# Redesigning an antibody against a DUF6916 domain-containing protein

The target was a DUF6916 domain-containing protein from Pseudomonadota: MTTELTLDLFSPLVGQPFALDGAPEGPGLELVEATALPAQPAAPRHTPFSLVFRAADATGLAQGMARLHHARLGPVELFLVPVGQDAAGRYFQALFN

The starting antibody Fv, with each chain numbered sequentially, was: VH: EVQLVESGGGLIQPGGSLRLSCAASGFTFSSYHMSWVRQAPGKGLEWVSVIHKDGKTYYADSVKGRFTISRDNSKNTLYLQMNSLRAEDTAVYYCARINPTLQMDVWGQGTTVTVSS VL: DIQLTQSPSFLSASVGDRVTITCRASQGIENLVAWYQQKPGKAPKLLIYAAAILESGVPSRFSGSGSGTEFTLTISSLQPEDFATYYCLHTYGTYTFGLGTKVEIK

Backbone model:
């Protein structure tokens, strides 16, 4: 019926690149963290989590839905929010509540 | 259980040197960027320095050339070497952890440095 | 360098009031603003990052908004424990704090 994204799908991929669908020639985004979040009282059976990605050059990337591809996971659509930048690049978070 | 504990503050004369330490526990220290932030008496917060997990360092202009940030991952300890101290360096010095979203999410309680004749 | 100008520098309010604090950046910084709370004698505490994302464990009466150069922190119903100084911070390349807004009970 639906393919549900879970923390377990992403945890083994920390440190690996994801290609951005609109810019397959670019450096893409590295998954730098996959972390469980505190459970919500209204949904005790769900495991909320956070993904953080880093783009070495993210000029033109904005907040919104992004289609990413990973060699082992395939295509995923994530809502990315810019959360900061430093000399290593620009950081985006996807929250799954 | 995530804790940061600063130490090494004290009274020092202008031109003197002092080394601050920050002991970290409850997390994988080597996986995080670390930061120093200071606050002069009755004043706001001022970022001082950051050291990345790969060892690269960055400084505020006010301390560049006088202060050196370093880390020892085997001891879970962050350091700030402060040289050529001035009265303007008088402050509470906080150690802060920088999380993967680049936010300072855990802070120590601070150590006080007083530079006075 | 990017300057952050907070206003007001000081405000007095009653329990239950809606409080709004403004932070203006000297150039566009997108949504890369965080808000910190500091109580006397204590270390700062992260409230909000990326302009509007609430840090885990922070009460829902706190909210943030803005993009570009103008940002706000709002406390929808001020509580006794909210008397503190509030700082904005940008995470656009380097770190710079605003000068703070002290909130006192009337």
């Amino acid at each position: 019926m639906t393919t549900e994204l879970t923390l377990d799908l992403f945890s083994p991929l920390v440190g690996q690149p994801f290609a951005l669908d609109g810019a397959p020639e670019g450096p893409g985004l590295e998954l730098v963290e996959a972390t469980a979040l505190p459970a919500q009282p209204a949904a005790p059976r769900h495991t909320p989590f956070s993904l953080v990605f880093r783009a070495a050059d993210a000029t033109g990337l904005a907040q919104g839905m992004a289609r990413l591809h990973h060699a082992r996971l395939g295509p995923v659509e994530l809502f990315l929010v810019p959360v900061g930048q430093d000399a290593a690049g620009r950081y985006f978070q996807a929250l799954f509540n | 259980e995530v804790q940061l504990v600063e130490s090494g503050g004290g009274l020092i004369q202008p031109g003197g040197s002092l080394r601050l330490s920050c002991a970290a526990s409850g997390f994988t220290f080597s996986s995080y960027h670390m930061s120093w932030v200071r606050q002069a008496p009755g004043k706001g917060l001022e970022w001082v320095s950051v050291i990345h997990k790969d060892g690269k360092t960055y400084y505020a202009d006010s301390v560049k050339g006088r202060f050196t940030i370093s880390r020892d991952n085997s001891k879970n300890t962050l350091y700030l070497q402060m040289n050529s101290l001035r009265a303007e360096d008088t402050a509470v010095y906080y150690c802060a952890r920088i999380n993967p979203t680049l936010q300072m999410d855990v802070w120590g309680q601070g150590t006080t440095v007083t530079v006075s004749s | 360098d990017i300057q952050l100008t907070q206003s007001p520098s000081f405000l007095s309010a009653s329990v239950g009031d809606r409080v709004t604090i403004t932070c203006r950046a000297s150039q566009g910084i997108e949504n890369l603003v965080a808000w910190y709370q500091q109580k006397p004698g204590k270390a700062p505490k992260l409230l909000i990052y990326a302009a509007a994302i609430l840090e885990s464990g922070v009460p829902s009466r706190f909210s943030g908004s803005g993009s570009g150069t103008e940002f706000t922190l709002t406390i929808s119903s001020l509580q006794p424990e909210d008397f503190a100084t509030y700082y904005c911070l940008h995470t656009y390349g380097t770190y710079t704090f605003g000068l703070g807004t002290k909130v006192e009970i009337k």

Every structure and binding change here was predicted by a model, not measured.

## Trial 1: heavy Thr101Asp; light Glu30Val, Asn31Trp, Ser56Trp

Before these replacements, heavy Thr101 touched target Val83. Light Glu30 formed a salt bridge with target Arg90, light Asn31 hydrogen-bonded to target Pro82's backbone, and light Ser56 grazed target Pro38.

The model said the set greatly weakened the starting interface. It could not place the variant reliably, perhaps because polar partners had gone and a charge had arrived beside a valine.

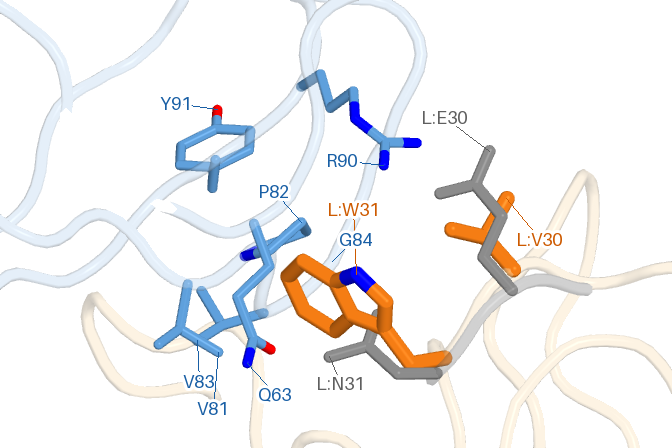
Light Asn31Trp and Glu30Val are overlaid on the earlier pose near target Pro82 and Arg90, with old side chains gray, new ones orange and target residues blue. Only one of the repeated predictions is pictured each time, with dashes for its possible hydrogen bonds; only those that persist from model to model count as bonds in the text.

## Trial 2: light Leu32Asn, Ala50Phe, Ile53Gln, Thr91Tyr

Light Leu32, Ala50 and Ile53 together covered target Val81 through Gly84, while light Thr91 shared a backbone hydrogen bond with target Gln85.

Against the starting design, the prediction was far worse. No dependable pose emerged; possibly the amides suited this nonpolar stretch poorly, or the rings crowded it.

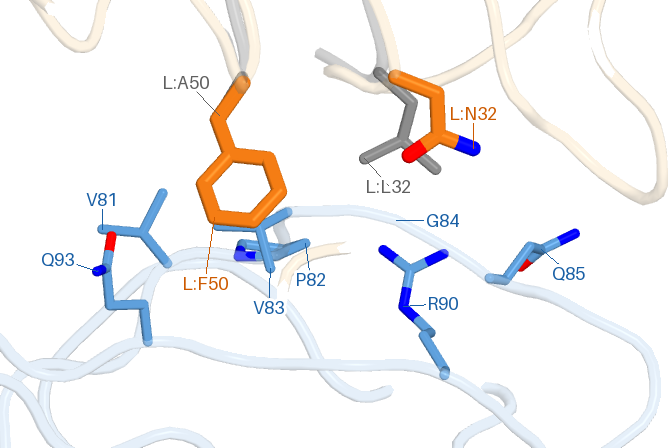
Light Leu32Asn and Ala50Phe are overlaid on the earlier pose near target Val83.

## Trial 3: heavy Tyr58Phe, Thr101Val, Leu102Phe, Gln103Leu

Over on the heavy chain, Tyr58 touched target Ala87, and Leu102 met target Gly84, Gln85, Asp86 and Tyr91. Heavy Thr101 rested against target Val83, whose backbone hydrogen-bonded to heavy Gln103.

These replacements likely made a far looser binder than the start. They stripped away polar groups, but the uncertain structure left the cause open.

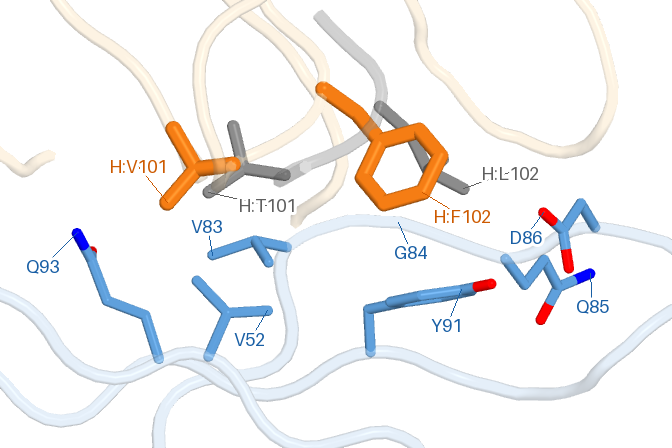
Heavy Leu102Phe and Thr101Val appear with target Val83 and Tyr91.

## Trial 4: heavy His52Arg, Tyr58Phe, Thr101Val, Gln103Leu

This set repeated the replacements facing target Ala87 and Val83, spared heavy Leu102, and changed heavy His52, which lay against target Asp86.

With these in the sequence, predicted affinity was far below the start's. Placement was again unreliable, so keeping heavy Leu102 was not enough to preserve the interface.

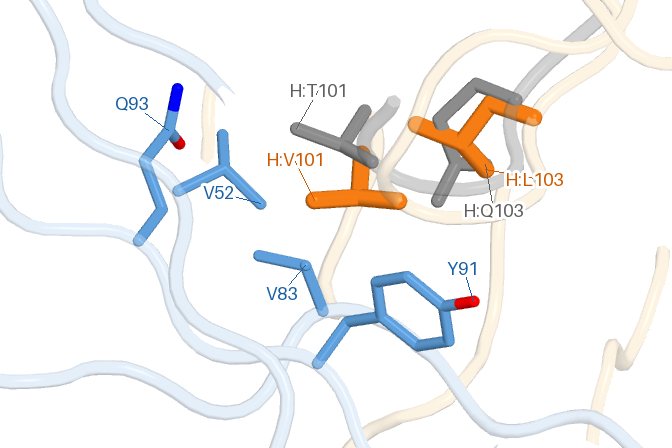
Heavy Thr101Val and Gln103Leu are overlaid on the earlier pose near target Val83.

## Trial 5: heavy Leu102Met, Gln103Leu; light Asn31Arg, Ile53Leu

Heavy Gln103 and light Asn31 hydrogen-bonded to the target's backbone. Heavy Leu102 met target Gly84 through Asp86 and Tyr91, and light Ile53 touched target Val81.

According to the model, the interface weakened, so the start remained the best design so far. The pose was unresolved, though leucine's side chain could not have supplied glutamine's hydrogen bond.

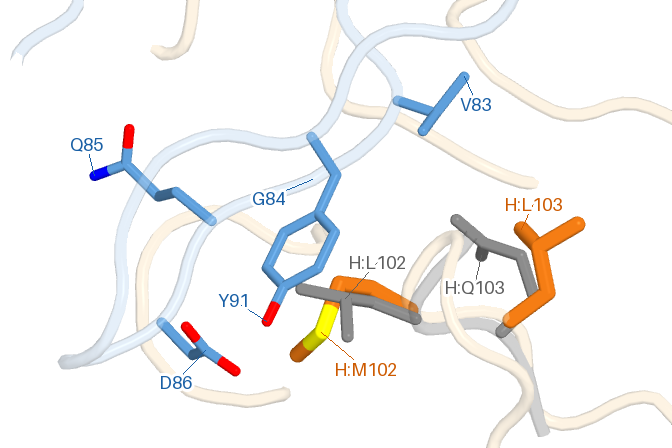
Heavy Leu102Met and Gln103Leu appear with target Val83 through Asp86.

## Trial 6: heavy Leu102Phe

Here just one residue changed: the leucine lying against target Gly84, Gln85, Asp86 and Tyr91 became phenylalanine.

Compared with the start, the prediction was better, and the replacement was kept. The ring met the same residues, probably covering the flat surface around the glycine more fully. Light Ile53 also reached target Leu95. The gain came despite losing heavy Gln103's hydrogen bond, heavy Tyr58's contact with target Ala87 and light Leu32's with target Pro82.

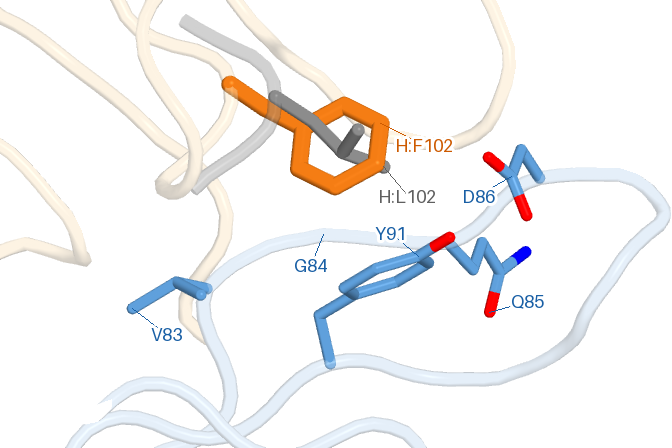
Heavy Leu102Phe appears with target Gly84, Gln85, Asp86 and Tyr91.

## Trial 7: heavy Pro100Val; light Leu32Phe

Heavy Pro100 sat against target Glu33 and Val52, and light Leu32 against target Val83 and Gly84.

The pair was predicted to bind more tightly than the best design so far and was carried forward. Both positions kept their partners, with the valine adding target Tyr91 and the phenylalanine adding target Pro82 and Gln85. Broader nonpolar coverage plausibly outweighed contacts lost elsewhere with target Asp86, Gln93 and Leu95, though neither replacement was tested alone.

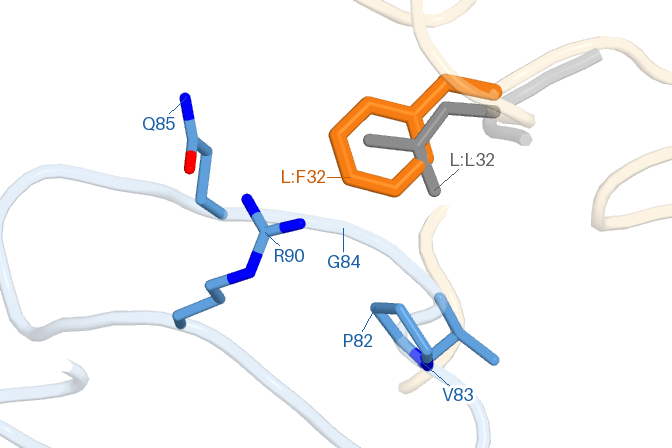
Light Leu32Phe appears with target Pro82 through Gln85.

## Trial 8: light Asn31Val, Phe32Tyr

Light Asn31 hydrogen-bonded to target Pro82's backbone, and its neighbor, light Phe32, spanned target Pro82 through Gln85.

Once both were replaced, computed affinity fell below that of the best design so far. Valine touched target Pro82 without the hydrogen bond. Tyrosine bonded to target Arg90 but left target Gln85, and its new bond apparently did not repay the losses.

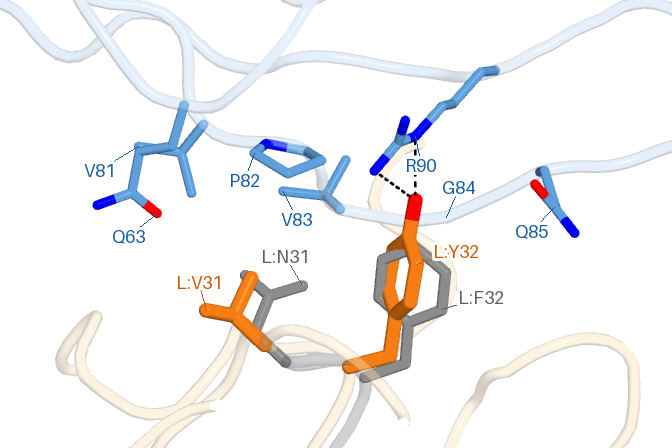
Light Phe32Tyr and Asn31Val appear with target Pro82 and Arg90.

## Trial 9: light Phe32Tyr, Tyr49Leu

The same ring over target Pro82 through Gln85 changed again, now alongside light Tyr49, a framework residue that touched and hydrogen-bonded to target Gln93.

The model reported a much weaker interface than in the best design so far, with no trustworthy pose. Losing the bond to target Gln93 may have contributed.

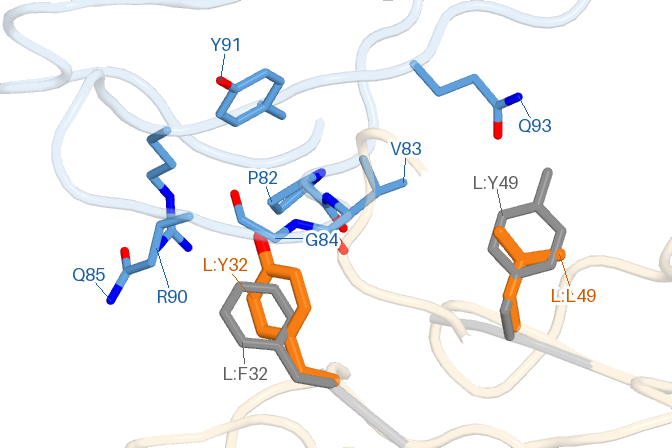
Light Phe32Tyr and Tyr49Leu are overlaid on the earlier pose near target Val83 and Gln93.

## Trial 10: heavy Thr101Val

This replacement exchanged a hydroxyl for a methyl group on a residue touching target Val83.

Against the best design so far, the prediction was about equivalent, and threonine stayed. The similarly shaped valine kept the contact, suggesting that the hydroxyl mattered little and that this replacement alone had not caused the losses in trials 3 and 4.

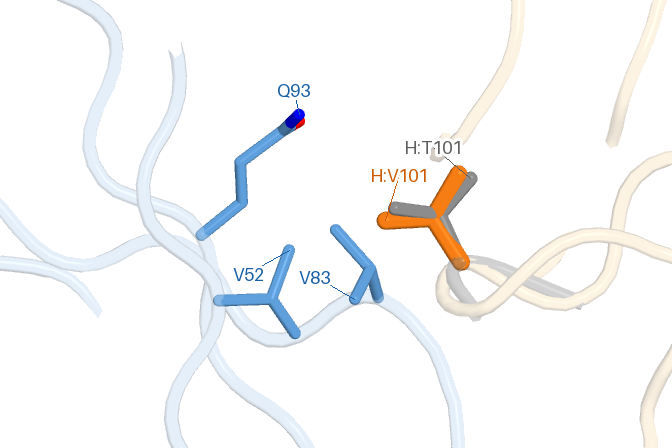
Heavy Thr101Val appears with target Val52, Val83 and Gln93.

## Trial 11: heavy Tyr32Arg

Heavy Tyr32, in its chain's first binding loop, only brushed target Glu33.

Arginine likely made the binder neither tighter nor looser, so the best design so far stood. A salt bridge formed with target Glu33, while heavy Val100 lost touch with target Tyr91. That loss, or the cost of pulling charges from water, may have canceled the benefit.

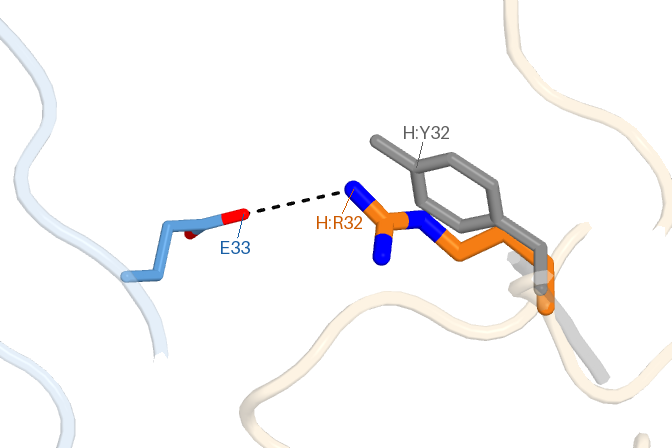
Heavy Tyr32Arg appears with target Glu33.

## Trial 12: heavy Phe102Arg; light Phe32Glu, Tyr49Met, Ile53Met

The two phenylalanines together covered target Pro82 through Asp86 and Tyr91. Light Tyr49 bonded to target Gln93, and light Ile53 touched target Val81.

With all four replaced, expected affinity dropped far below that of the best design so far. The pose was uncertain, but burying charges where the rings had lain would plausibly have been costly.

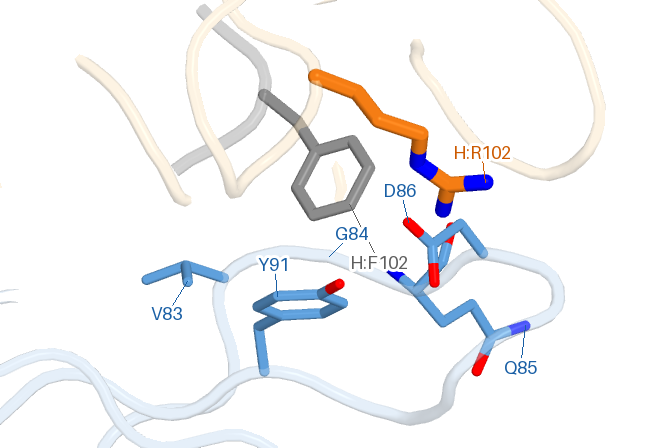
Heavy Phe102Arg is overlaid on the earlier pose near target Gly84 and Tyr91.

## Trial 13: light Glu55Gln

This replacement removed a charge from a residue with no consistent target contact.

The model said the interface stayed essentially intact, and the best design so far was retained. Glutamine found no lasting partner either, which probably explained the indifference.

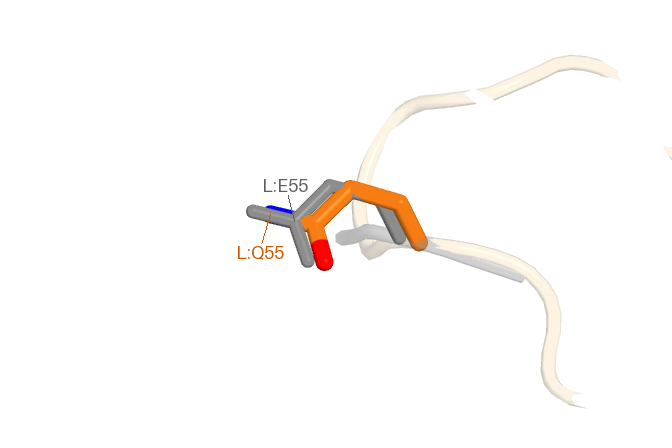
Light Glu55Gln appears with no target residue close enough to draw.

## Trial 14: heavy Thr101Trp; light Glu30Tyr, Asn31Met, Tyr49Gly

Heavy Thr101 touched target Val83, while light Glu30, Asn31 and Tyr49 made polar links to target Arg90, Pro82 and Gln93, respectively.

Beside the best design so far, the prediction was far worse. No reliable arrangement emerged; removing those links or forcing in a tryptophan could each have been responsible.

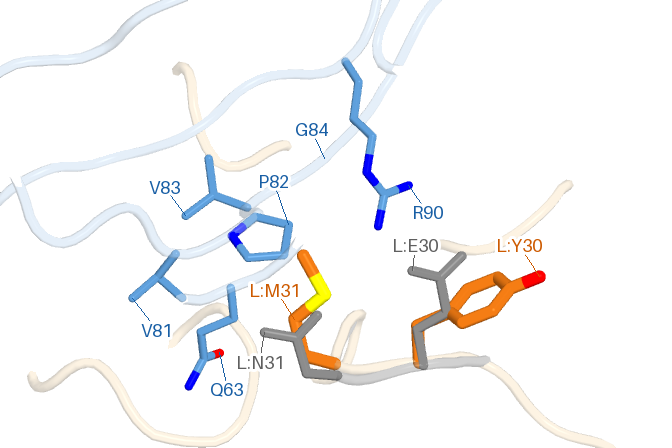
Light Glu30Tyr and Asn31Met are overlaid on the earlier pose near target Pro82 and Arg90.

## Trial 15: heavy Lys53Ile, Thr101Val, Gln103Glu; light Phe32Leu

Heavy Lys53 had no stable partner, heavy Thr101 touched target Val83, and heavy Gln103 now merely skimmed it. Light Phe32 spanned target Pro82 through Gln85.

The variant was predicted to bind far more loosely than the best design so far. The valine kept its contact, while the isoleucine and glutamate held none. The leucine reached only target Val83 and Gly84, and heavy Val100 lost target Tyr91. Reduced coverage may have hurt, as may the unpartnered new charge.

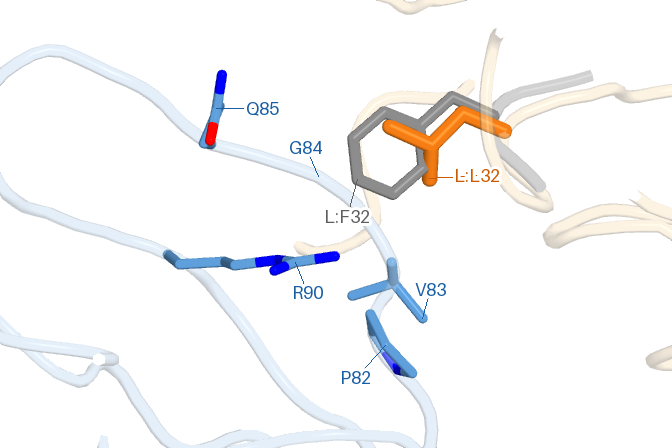
Light Phe32Leu appears with target Pro82 through Gln85.

## Trial 16: heavy Tyr32Arg, His33Tyr, Asn99Tyr; light Tyr92Asp

Heavy Tyr32 and His33 grazed target Glu33 and Asp86, respectively. Heavy Asn99 and light Tyr92 had no persistent contact at this stage.

Once these replacements were in, predicted affinity rose above that of the best design so far, and all were kept. Heavy Arg32 formed a salt bridge with target Glu33, heavy Tyr33 hydrogen-bonded to target Asp86, and light Asp92 did so to target Gln85, which light Phe32 no longer touched. Heavy Tyr99 brushed target Glu33 and Thr35. Since the arginine alone had changed little, the gain probably needed at least one of its companions.

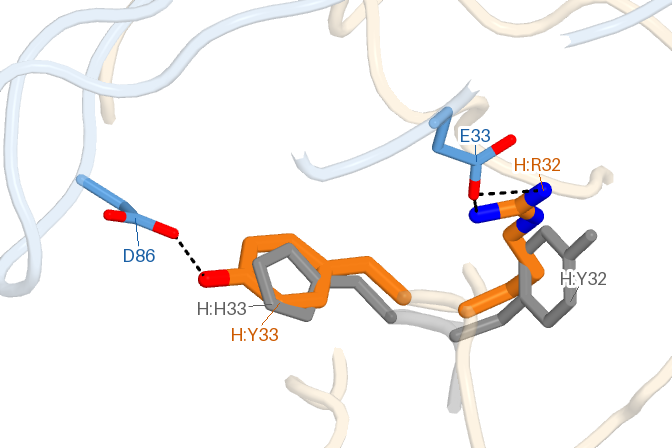
Heavy His33Tyr and Tyr32Arg appear with target Asp86 and Glu33.

## Trial 17: heavy Arg32Tyr, Tyr99Thr, Phe102Leu; light Asp92Tyr

Heavy Arg32 paired with target Glu33, which heavy Tyr99 grazed. Heavy Phe102 covered the patch around target Gly84, and light Asp92 bonded to target Gln85.

The model judged the interface much weaker than in the best design so far and could not settle on a pose. Surrendering the ring and the polar links together was the likely cause, consistent with trials 6 and 16.

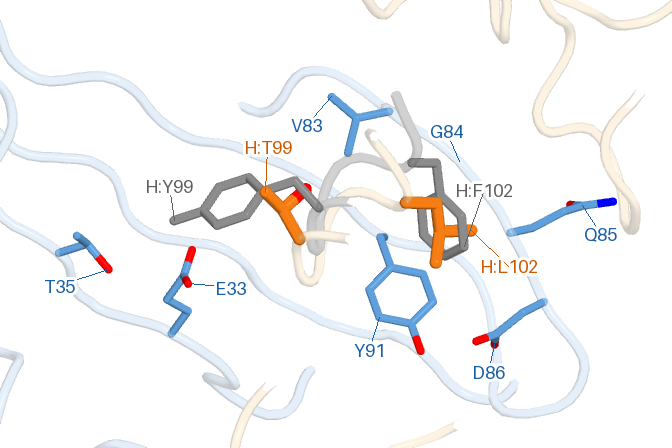
Heavy Phe102Leu and Tyr99Thr appear with target Glu33, Gly84 and Tyr91.

## Trial 18: heavy Tyr33Arg, Val100Ile

Heavy Tyr33 hydrogen-bonded to target Asp86, and heavy Val100 sat against target Glu33, Val52 and Tyr91.

Against the best design so far, the prediction was roughly equivalent, and neither replacement was kept. Isoleucine additionally reached target Val32, but arginine only grazed target Asp86 despite their opposite charges. Extra packing may have balanced the lost hydrogen bond.

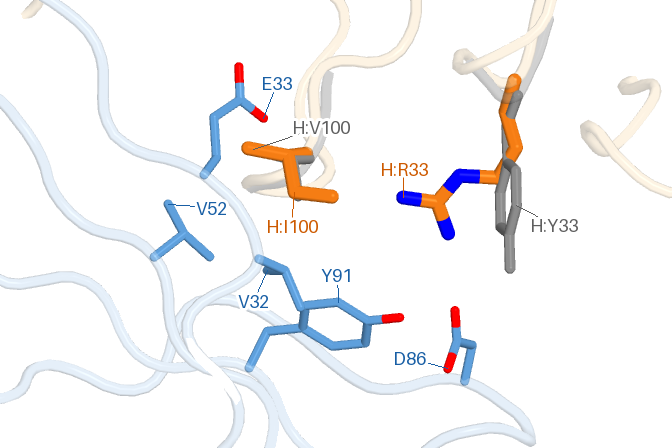
Heavy Val100Ile and Tyr33Arg appear with target Val32, Val52 and Asp86.

## The final design and what the target favored

The best design overall came from trial 16: VH: EVQLVESGGGLIQPGGSLRLSCAASGFTFSSRYMSWVRQAPGKGLEWVSVIHKDGKTYYADSVKGRFTISRDNSKNTLYLQMNSLRAEDTAVYYCARIYVTFQMDVWGQGTTVTVSS VL: DIQLTQSPSFLSASVGDRVTITCRASQGIENFVAWYQQKPGKAPKLLIYAAAILESGVPSRFSGSGSGTEFTLTISSLQPEDFATYYCLHTDGTYTFGLGTKVEIK

It carried heavy Tyr32Arg, His33Tyr, Asn99Tyr, Pro100Val and Leu102Phe, with light Leu32Phe and Tyr92Asp. Its interface was confidently modeled and predicted to be far better than the start's.

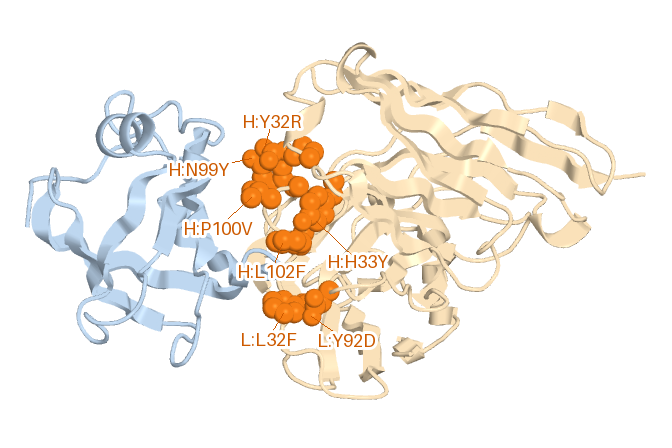
The whole final complex shows the target in pale blue, the binder in pale orange and side chains that differ from the start as orange spheres.

So what did this target want? The predictions favored phenylalanines at heavy 102 and light 32, covering the target strand around Gly84, although only the first was tested alone. Around them, they favored valine or isoleucine at heavy 100 against target Val52 and Tyr91, and accepted a small branched residue at heavy 101 against target Val83.

They also favored keeping the polar anchors: light Glu30 for target Arg90, light Asn31 for target Pro82's backbone, and light Tyr49 for target Gln93. Heavy Arg32, heavy Tyr33 and light Asp92 added partners for target Glu33, Asp86 and Gln85, helping as a group with heavy Tyr99. Heavy Lys53 remained near the like-charged target Arg54, at an unknown cost.

The predictions disfavored every set that put smaller or charged residues in place of the central rings, or that replaced those anchors or heavy Gln103, though individual blame remained uncertain. Overall, they favored broad nonpolar cover of the strand, with its polar anchors intact and further hydrogen bonds around it.